# Reshaping a nanobody's interface with major sperm protein

The target is major sperm protein 19/31/40/45/50/51/53/59/61/65/81/113/142 from Caenorhabditis elegans. The binder, a 123-residue nanobody, sits against a patch of its strands and loops, with a helix alongside.

Target sequence: AQSVPPGDIQTQPGTKIVFNAPYDDKHTYHIKVINSSARRIGYGIKTTNMKRLGVDPPCGVLDPKEAVLLAVSCDAFAFGQEDTNNDRITVEWTNTPDGAAKQFRREWFQGDGMVRRKNLPIEYNP

Starting nanobody: QVQLQESGGGLVQAGGSLRLSCTTSGRTFRNAIMSWFRQAPGEEREFVGAIGGLGTSTYYADSVKGRFTISRDNAKNTFYLQMNSLKTEDTAVYYCAATNYFGFESGSAQDYWGQGTQVTVSS

Computed backbone of the complex, before any changes:
């Protein structure tokens, strides 16, 4: 059941997330995550900085070919004074167990199953 | 220091309702994934539910789904757990937590935890 590596996902944007100045108010952008694999996956989202960056939903389940729209937010911050060089969103995903209900379970990421990751760096335009 | 402070716990009869609050210090948690956990005596800490950073997505453990509702008010830096149809099995210390990921693992170096509030459900 968990011996098969998770297949691919696709993201839109595919390589990076771009935020634009000014950074004196909250910005919210959306990214799309698509399960392009043949199996149902569970996914979870990590950020590098919970003070600056937010994500909603933080986790979920996607059938093959299903997509989710993630809100990615950035609070106001002192652009040019704070270190943003390593800011990113990470999508983690794994196959769901055979027969599991379509309901995210955090235990899927705590076991021995293979977890794949895709990083989306954040670029802050001046 | 950054702190989370739970309130609203107490004694309630089975079938009753109770609303817990978690107030965050400052504005540093407005984007965090906020979660509730609980721990009964002699048990491991159990996930109850979580809400995403924008307050639109929620997730609940099966044991509380349909009875508990999580919400947040970022303007007040407050995170809520509305507990309805309470059962004696819901008796526990309830903790709020702030994380930068799907919010379900304890012990992460980036997690912030409150001190807990006792909920006791009598028959």

Numbering runs sequentially along each chain and follows no antibody scheme. All structures and binding effects here are computed, not measured, and may be mistaken. Each variant is built on the running best, initially the starting nanobody, and compared with it.

## 1. N100W

In the binder's CDR3, N100 hydrogen-bonds to the backbone of target T47 through both its backbone and its side chain, and rests against target M50.

Should N100W be made, recognition of the target is predicted to deteriorate sharply. No reliable binding pose emerges, perhaps because the indole is too large for so close an approach to the target's backbone. The mutation is dropped.

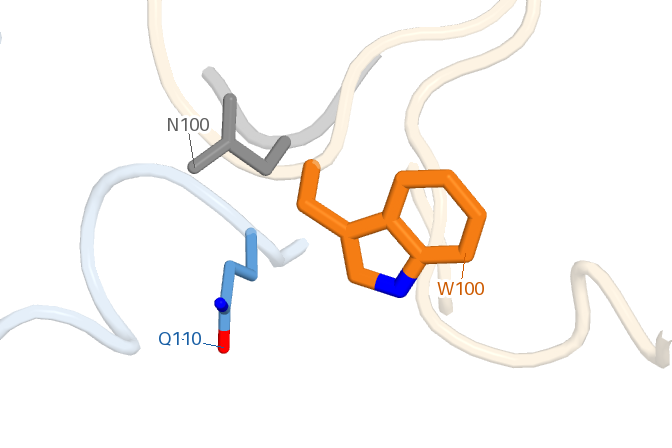
N100W near target Q110, with the old side chain superimposed in gray, the new one orange and the target blue. Only one of the repeated predictions is pictured each time, with dashes for its possible hydrogen bonds; some don't hold up in repeat predictions, and the text doesn't count them.

## 2. G55H+S57N+N100D+F104W

Binder G55 and S57, in CDR2, hydrogen-bond to target D56. In CDR3, N100 holds target T47, while binder F104 grazes target F104, R106 and Q110.

Model output for this set: severely impaired binding, with no dependable pose. Disturbing the bonds to D56 or T47 could explain it, but no single mutation can be blamed. None is kept.

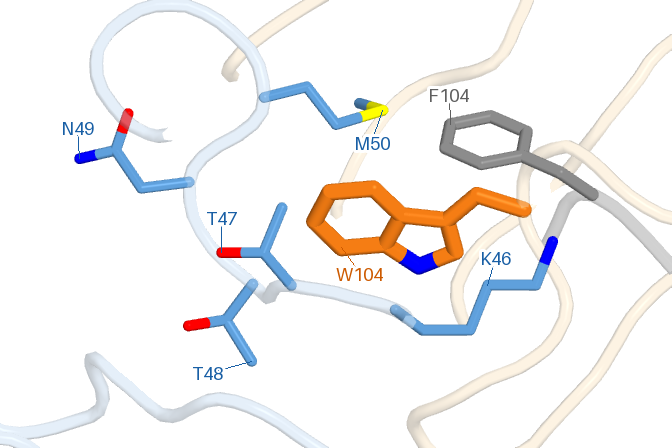
F104W with target K46, T47, T48, N49 and M50, the old binder overlaid on the new pose.

## 3. N31S+A32N+T99S+E105P

N31, in CDR1, hydrogen-bonds to target S73 and the backbone of R52. Binder A32 lies against target M50, while T99 and E105 in CDR3 only brush target M50 and Q110, respectively.

Incorporating these mutations is expected to reduce affinity greatly. The modelled complex is too uncertain to show why, and the starting design stays.

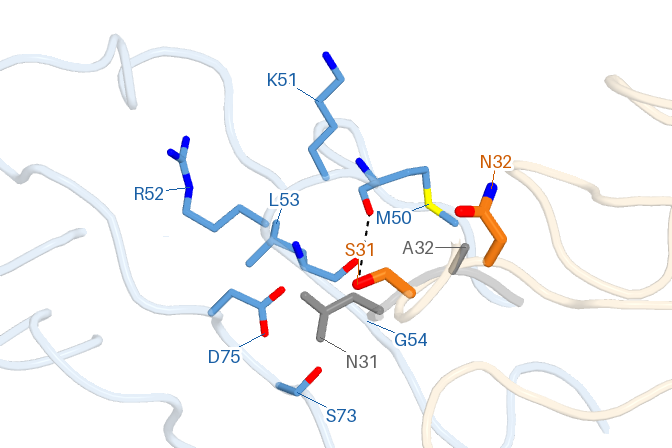
N31S+A32N beside target M50 through G54, S73 and D75.

## 4. L54Y

L54, in CDR2, contacts target D56 and A71, and its backbone hydrogen-bonds to D56.

Should L54Y be made, predicted recognition will continue essentially unaltered. The tyrosine reaches target K26 and D75, and binder R30 gains a salt bridge to D75, but binder positions 54 to 56 lose their hydrogen bonds to D56. The gains and losses seem to cancel, and leucine remains.

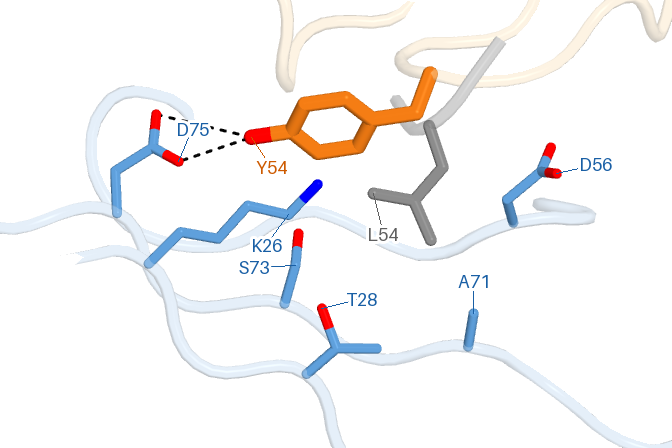
L54Y among target K26, T28, D56, A71, S73 and D75.

## 5. N31T

Besides bonding to target R52 and S73, binder N31 leans on target L53 and G54.

Model output for N31T: improved binding to the target. Threonine gives up those hydrogen bonds and settles against target K26, S73 and D75, while binder R30 forms a salt bridge with D75. The compact, branched side chain may seat CDR1 in a way that favors this charge pair. This variant becomes the running best.

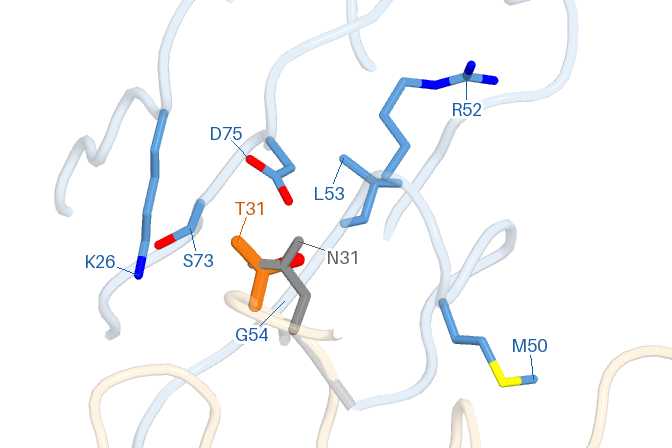
N31T with target K26, R52, L53, G54, S73 and D75.

## 6. T56S+S57H+F102W+Y112E

Binder T56 and S57 hydrogen-bond to target D56. In CDR3, F102 touches target P58 and C59, and Y112 contacts target M50 and K51.

Incorporating all four leaves predicted affinity about the same. W102 spreads across target G44, I45, F104, R106 and F109, hydrogen-bonding to E92 and the I45 backbone. However, S56 and H57 lack the backbone bonds to D56, and E112 loses K51. A useful mutation may be masked by costly companions. The running best is unchanged.

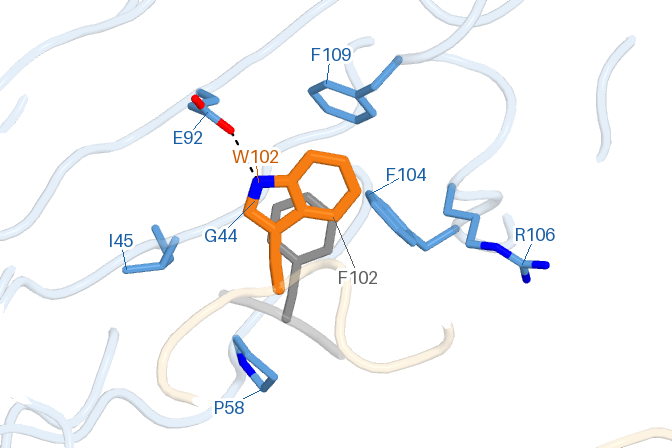
F102W with target G44, I45, P58, E92, F104, R106 and F109.

## 7. N100S

Binder N100 uses its side-chain amide as well as its backbone to hold target T47.

Should N100S be made, recognition is expected to stay much as it is. Serine loses the side-chain bond but preserves the backbone pairing and the contact with target M50, suggesting that the amide is dispensable. With no clear gain, asparagine stays.

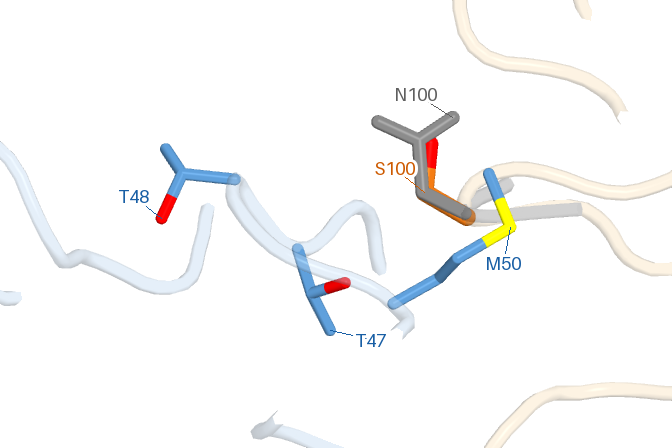
N100S beside target T47, T48 and M50.

## 8. R27T+R30W+A32H+N100S

In CDR1, R30 pairs with target D75, R27 skims target K51 and A76, and A32 lightly touches target M50 and L53. Binder N100 bonds to target T47.

Model output for this combination: greatly weakened binding, without a trustworthy pose. Since N100S alone is tolerated, suspicion falls on CDR1, where the salt bridge is removed and bulky rings are added. The set is discarded.

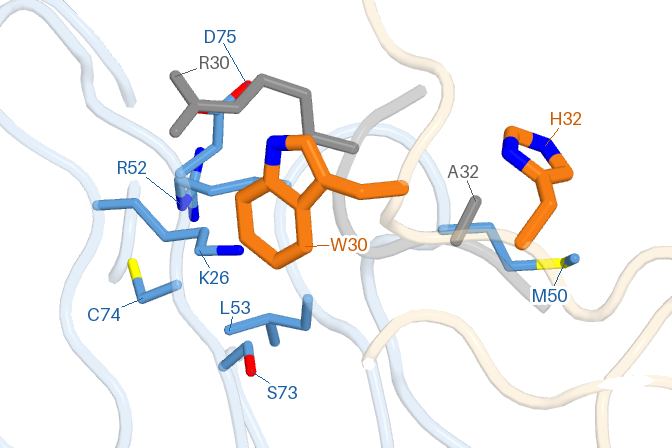
R30W+A32H near target K26, M50, R52, L53, S73 and D75.

## 9. T56R+F102W+G103D+S106D

Binder T56 bonds to target D56, and F102 rests on target P58 and C59. In the same loop as F102, G103 hardly reaches target R106, and S106 has no lasting contact.

Incorporating these mutations is predicted to boost affinity substantially. W102 again lies against target G44, I45, F104, R106 and F109 and bonds to I45 and E92, this time also retaining P58. Both new aspartates form salt bridges with target R106, while R56 keeps a backbone bond to D56. A broad aromatic contact beside complementary charges probably explains the gain, though this variant cannot apportion it. All four enter the running best.

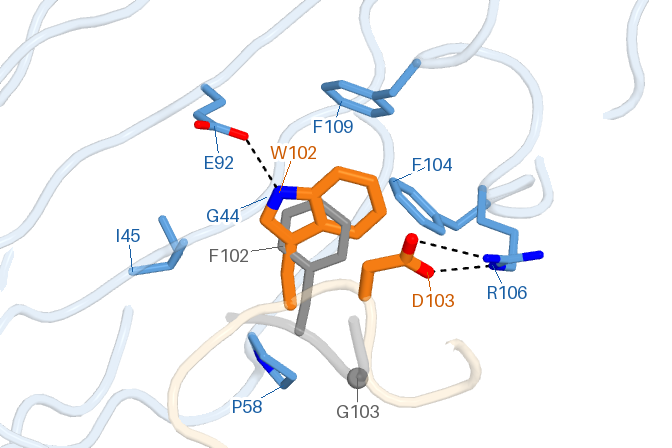
F102W+G103D with target G44, I45, P58, E92, F104, R106 and F109.

## 10. F29L+A32L+R56T+E105P

Binder F29 and A32 both contact target M50. Binder R56 engages target D56, and E105 lies along target R106.

Should these mutations be made, modelled recognition will deteriorate severely, leaving no credible pose. Threonine served at position 56 earlier, so altered packing around M50 or a proline constraining CDR3 seems a likelier cause. Nothing is carried forward.

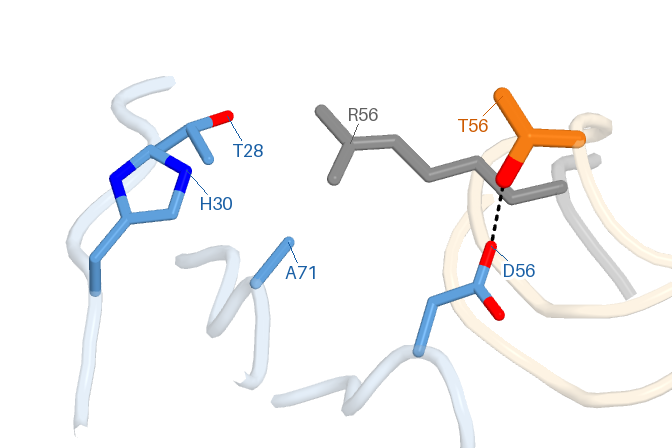
R56T with target T28, H30, D56 and A71.

## 11. W102Y

Binder W102 spans the target surface from I45 and P58 to F109, and hydrogen-bonds to E92.

Model output for W102Y: impaired binding to the target. Tyrosine still bonds to E92 and touches both target phenylalanines, but loses P58, R106 and the backbone bond to I45. The larger indole apparently fills this site better, so tryptophan is retained.

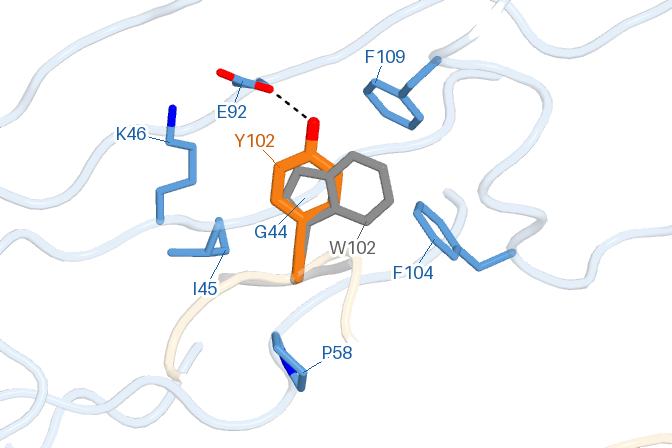
W102Y among target G44, I45, K46, P58, E92, F104 and F109.

## 12. G53A

G53, in CDR2, has no side chain and hydrogen-bonds to target D56 through its backbone.

Incorporating G53A is expected to boost affinity. Alanine keeps that bond and adds contact with target G54, although CDR1 sheds some contacts. The methyl group may fill a small gap or steady the loop. A53 joins the running best.

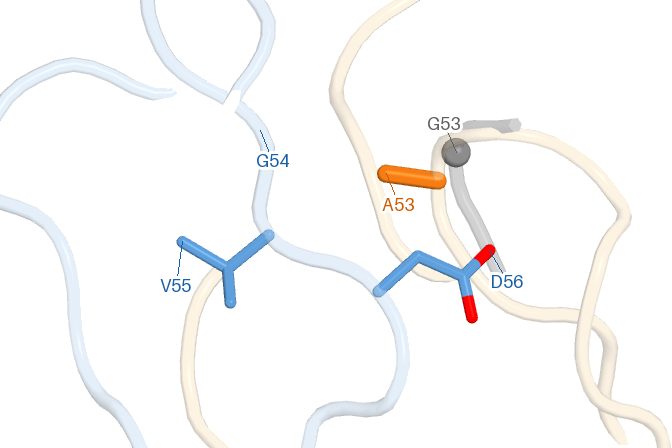
G53A beside target G54, V55 and D56.

## 13. R30K+A53I+Y59W+N100V

Binder R30 pairs with target D75, and N100 with target T47. In CDR2, A53 meets target G54, and Y59 covers target P58 and C59.

Should this set be introduced, recognition is predicted to fall steeply. No convincing pose is found. Branched side chains at positions 53 and 100 might crowd the target's backbone, but neither is tested alone. The running best stands.

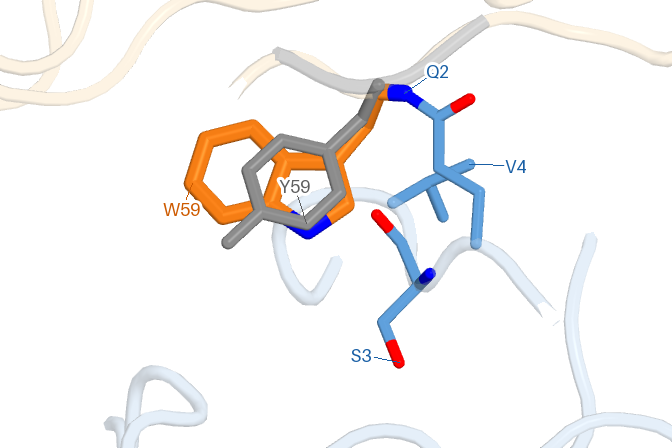
Y59W with target Q2, S3 and V4, the old binder overlaid on the new pose.

## 14. D103G

This mutation restores the original glycine where binder D103 forms a salt bridge with target R106.

Model output for D103G: weaker binding. That bridge disappears, as does the one from binder D106, and W102 loses target P58 and its backbone bond to I45. A new bridge from binder E105 to R106 does not make up for this. D103 appears to help position the surrounding loop, and it is kept.

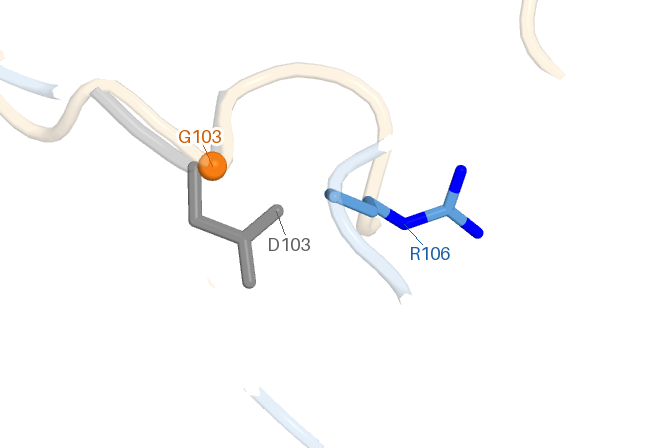
D103G beside target R106.

## 15. R56S

Binder R56 lies against target D56 and A71, with a backbone hydrogen bond to D56.

Incorporating R56S is not expected to alter affinity appreciably. Serine preserves the backbone bond and adds one from its hydroxyl, so a positive charge seems unnecessary here. The running best keeps arginine.

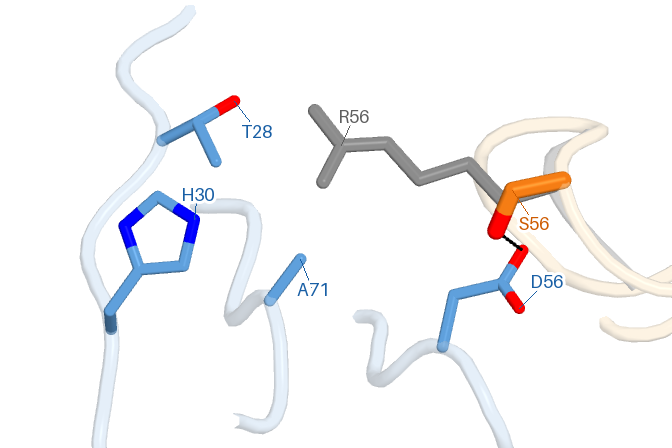
R56S with target T28, H30, D56 and A71.

## 16. N100Y

Binder N100 now bonds to both the backbone and the side chain of target T47, and touches M50.

Should N100Y be made, predicted recognition will deteriorate. Tyrosine still touches M50 but loses every bond to T47. Together with the tryptophan and serine results, this suggests that a large ring prevents the backbones from pairing. The mutation is dropped.

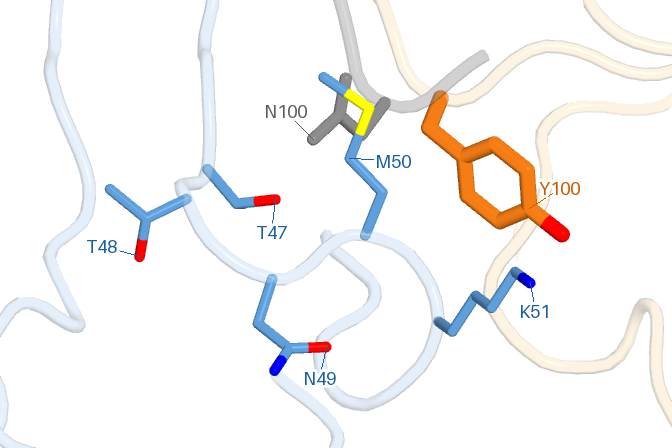
N100Y with target T47, T48, N49, M50 and K51.

## What this target wants from a binder

The best design overall carries N31T+G53A+T56R+F102W+G103D+S106D. It is predicted to bind far better than the starting nanobody, and its interface is modelled with confidence.

Final sequence: QVQLQESGGGLVQAGGSLRLSCTTSGRTFRTAIMSWFRQAPGEEREFVGAIGALGRSTYYADSVKGRFTISRDNAKNTFYLQMNSLKTEDTAVYYCAATNYWDFEDGSAQDYWGQGTQVTVSS

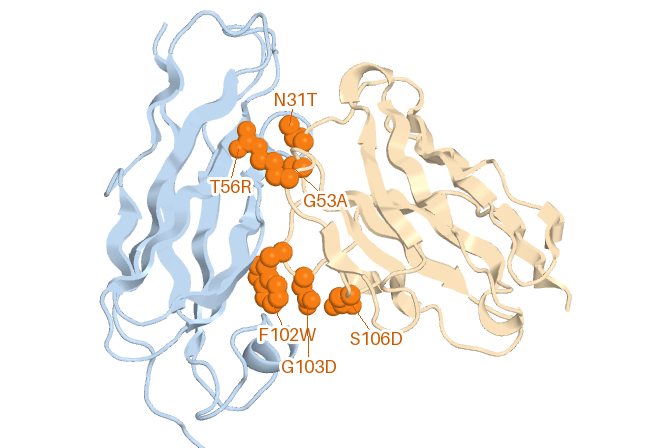
The final complex, with the target pale blue, the binder pale orange and the mutated side chains as orange spheres.

In CDR3, the predictions favor tryptophan at 102, where it can lie against target F104 and F109 while bonding to I45 and E92. They also favor negative charge facing target R106: binder D103 has direct support, whereas D106 is tested only in combination. Position 100 suits a small polar residue, asparagine or serine, that preserves backbone pairing with target T47.

In CDR2, they favor alanine at 53 against target G54, in a loop whose backbone bonds to target D56. Position 56 accepts either arginine or serine. In CDR1, threonine is preferred to asparagine at 31, alongside a salt bridge from R30 to target D75.

The clearest things to avoid are large aromatics at 100, tyrosine in place of W102, and glycine in place of D103. Combinations that enlarge A32 or put proline at 105 also fare very poorly in the predictions, although those mutations are never isolated.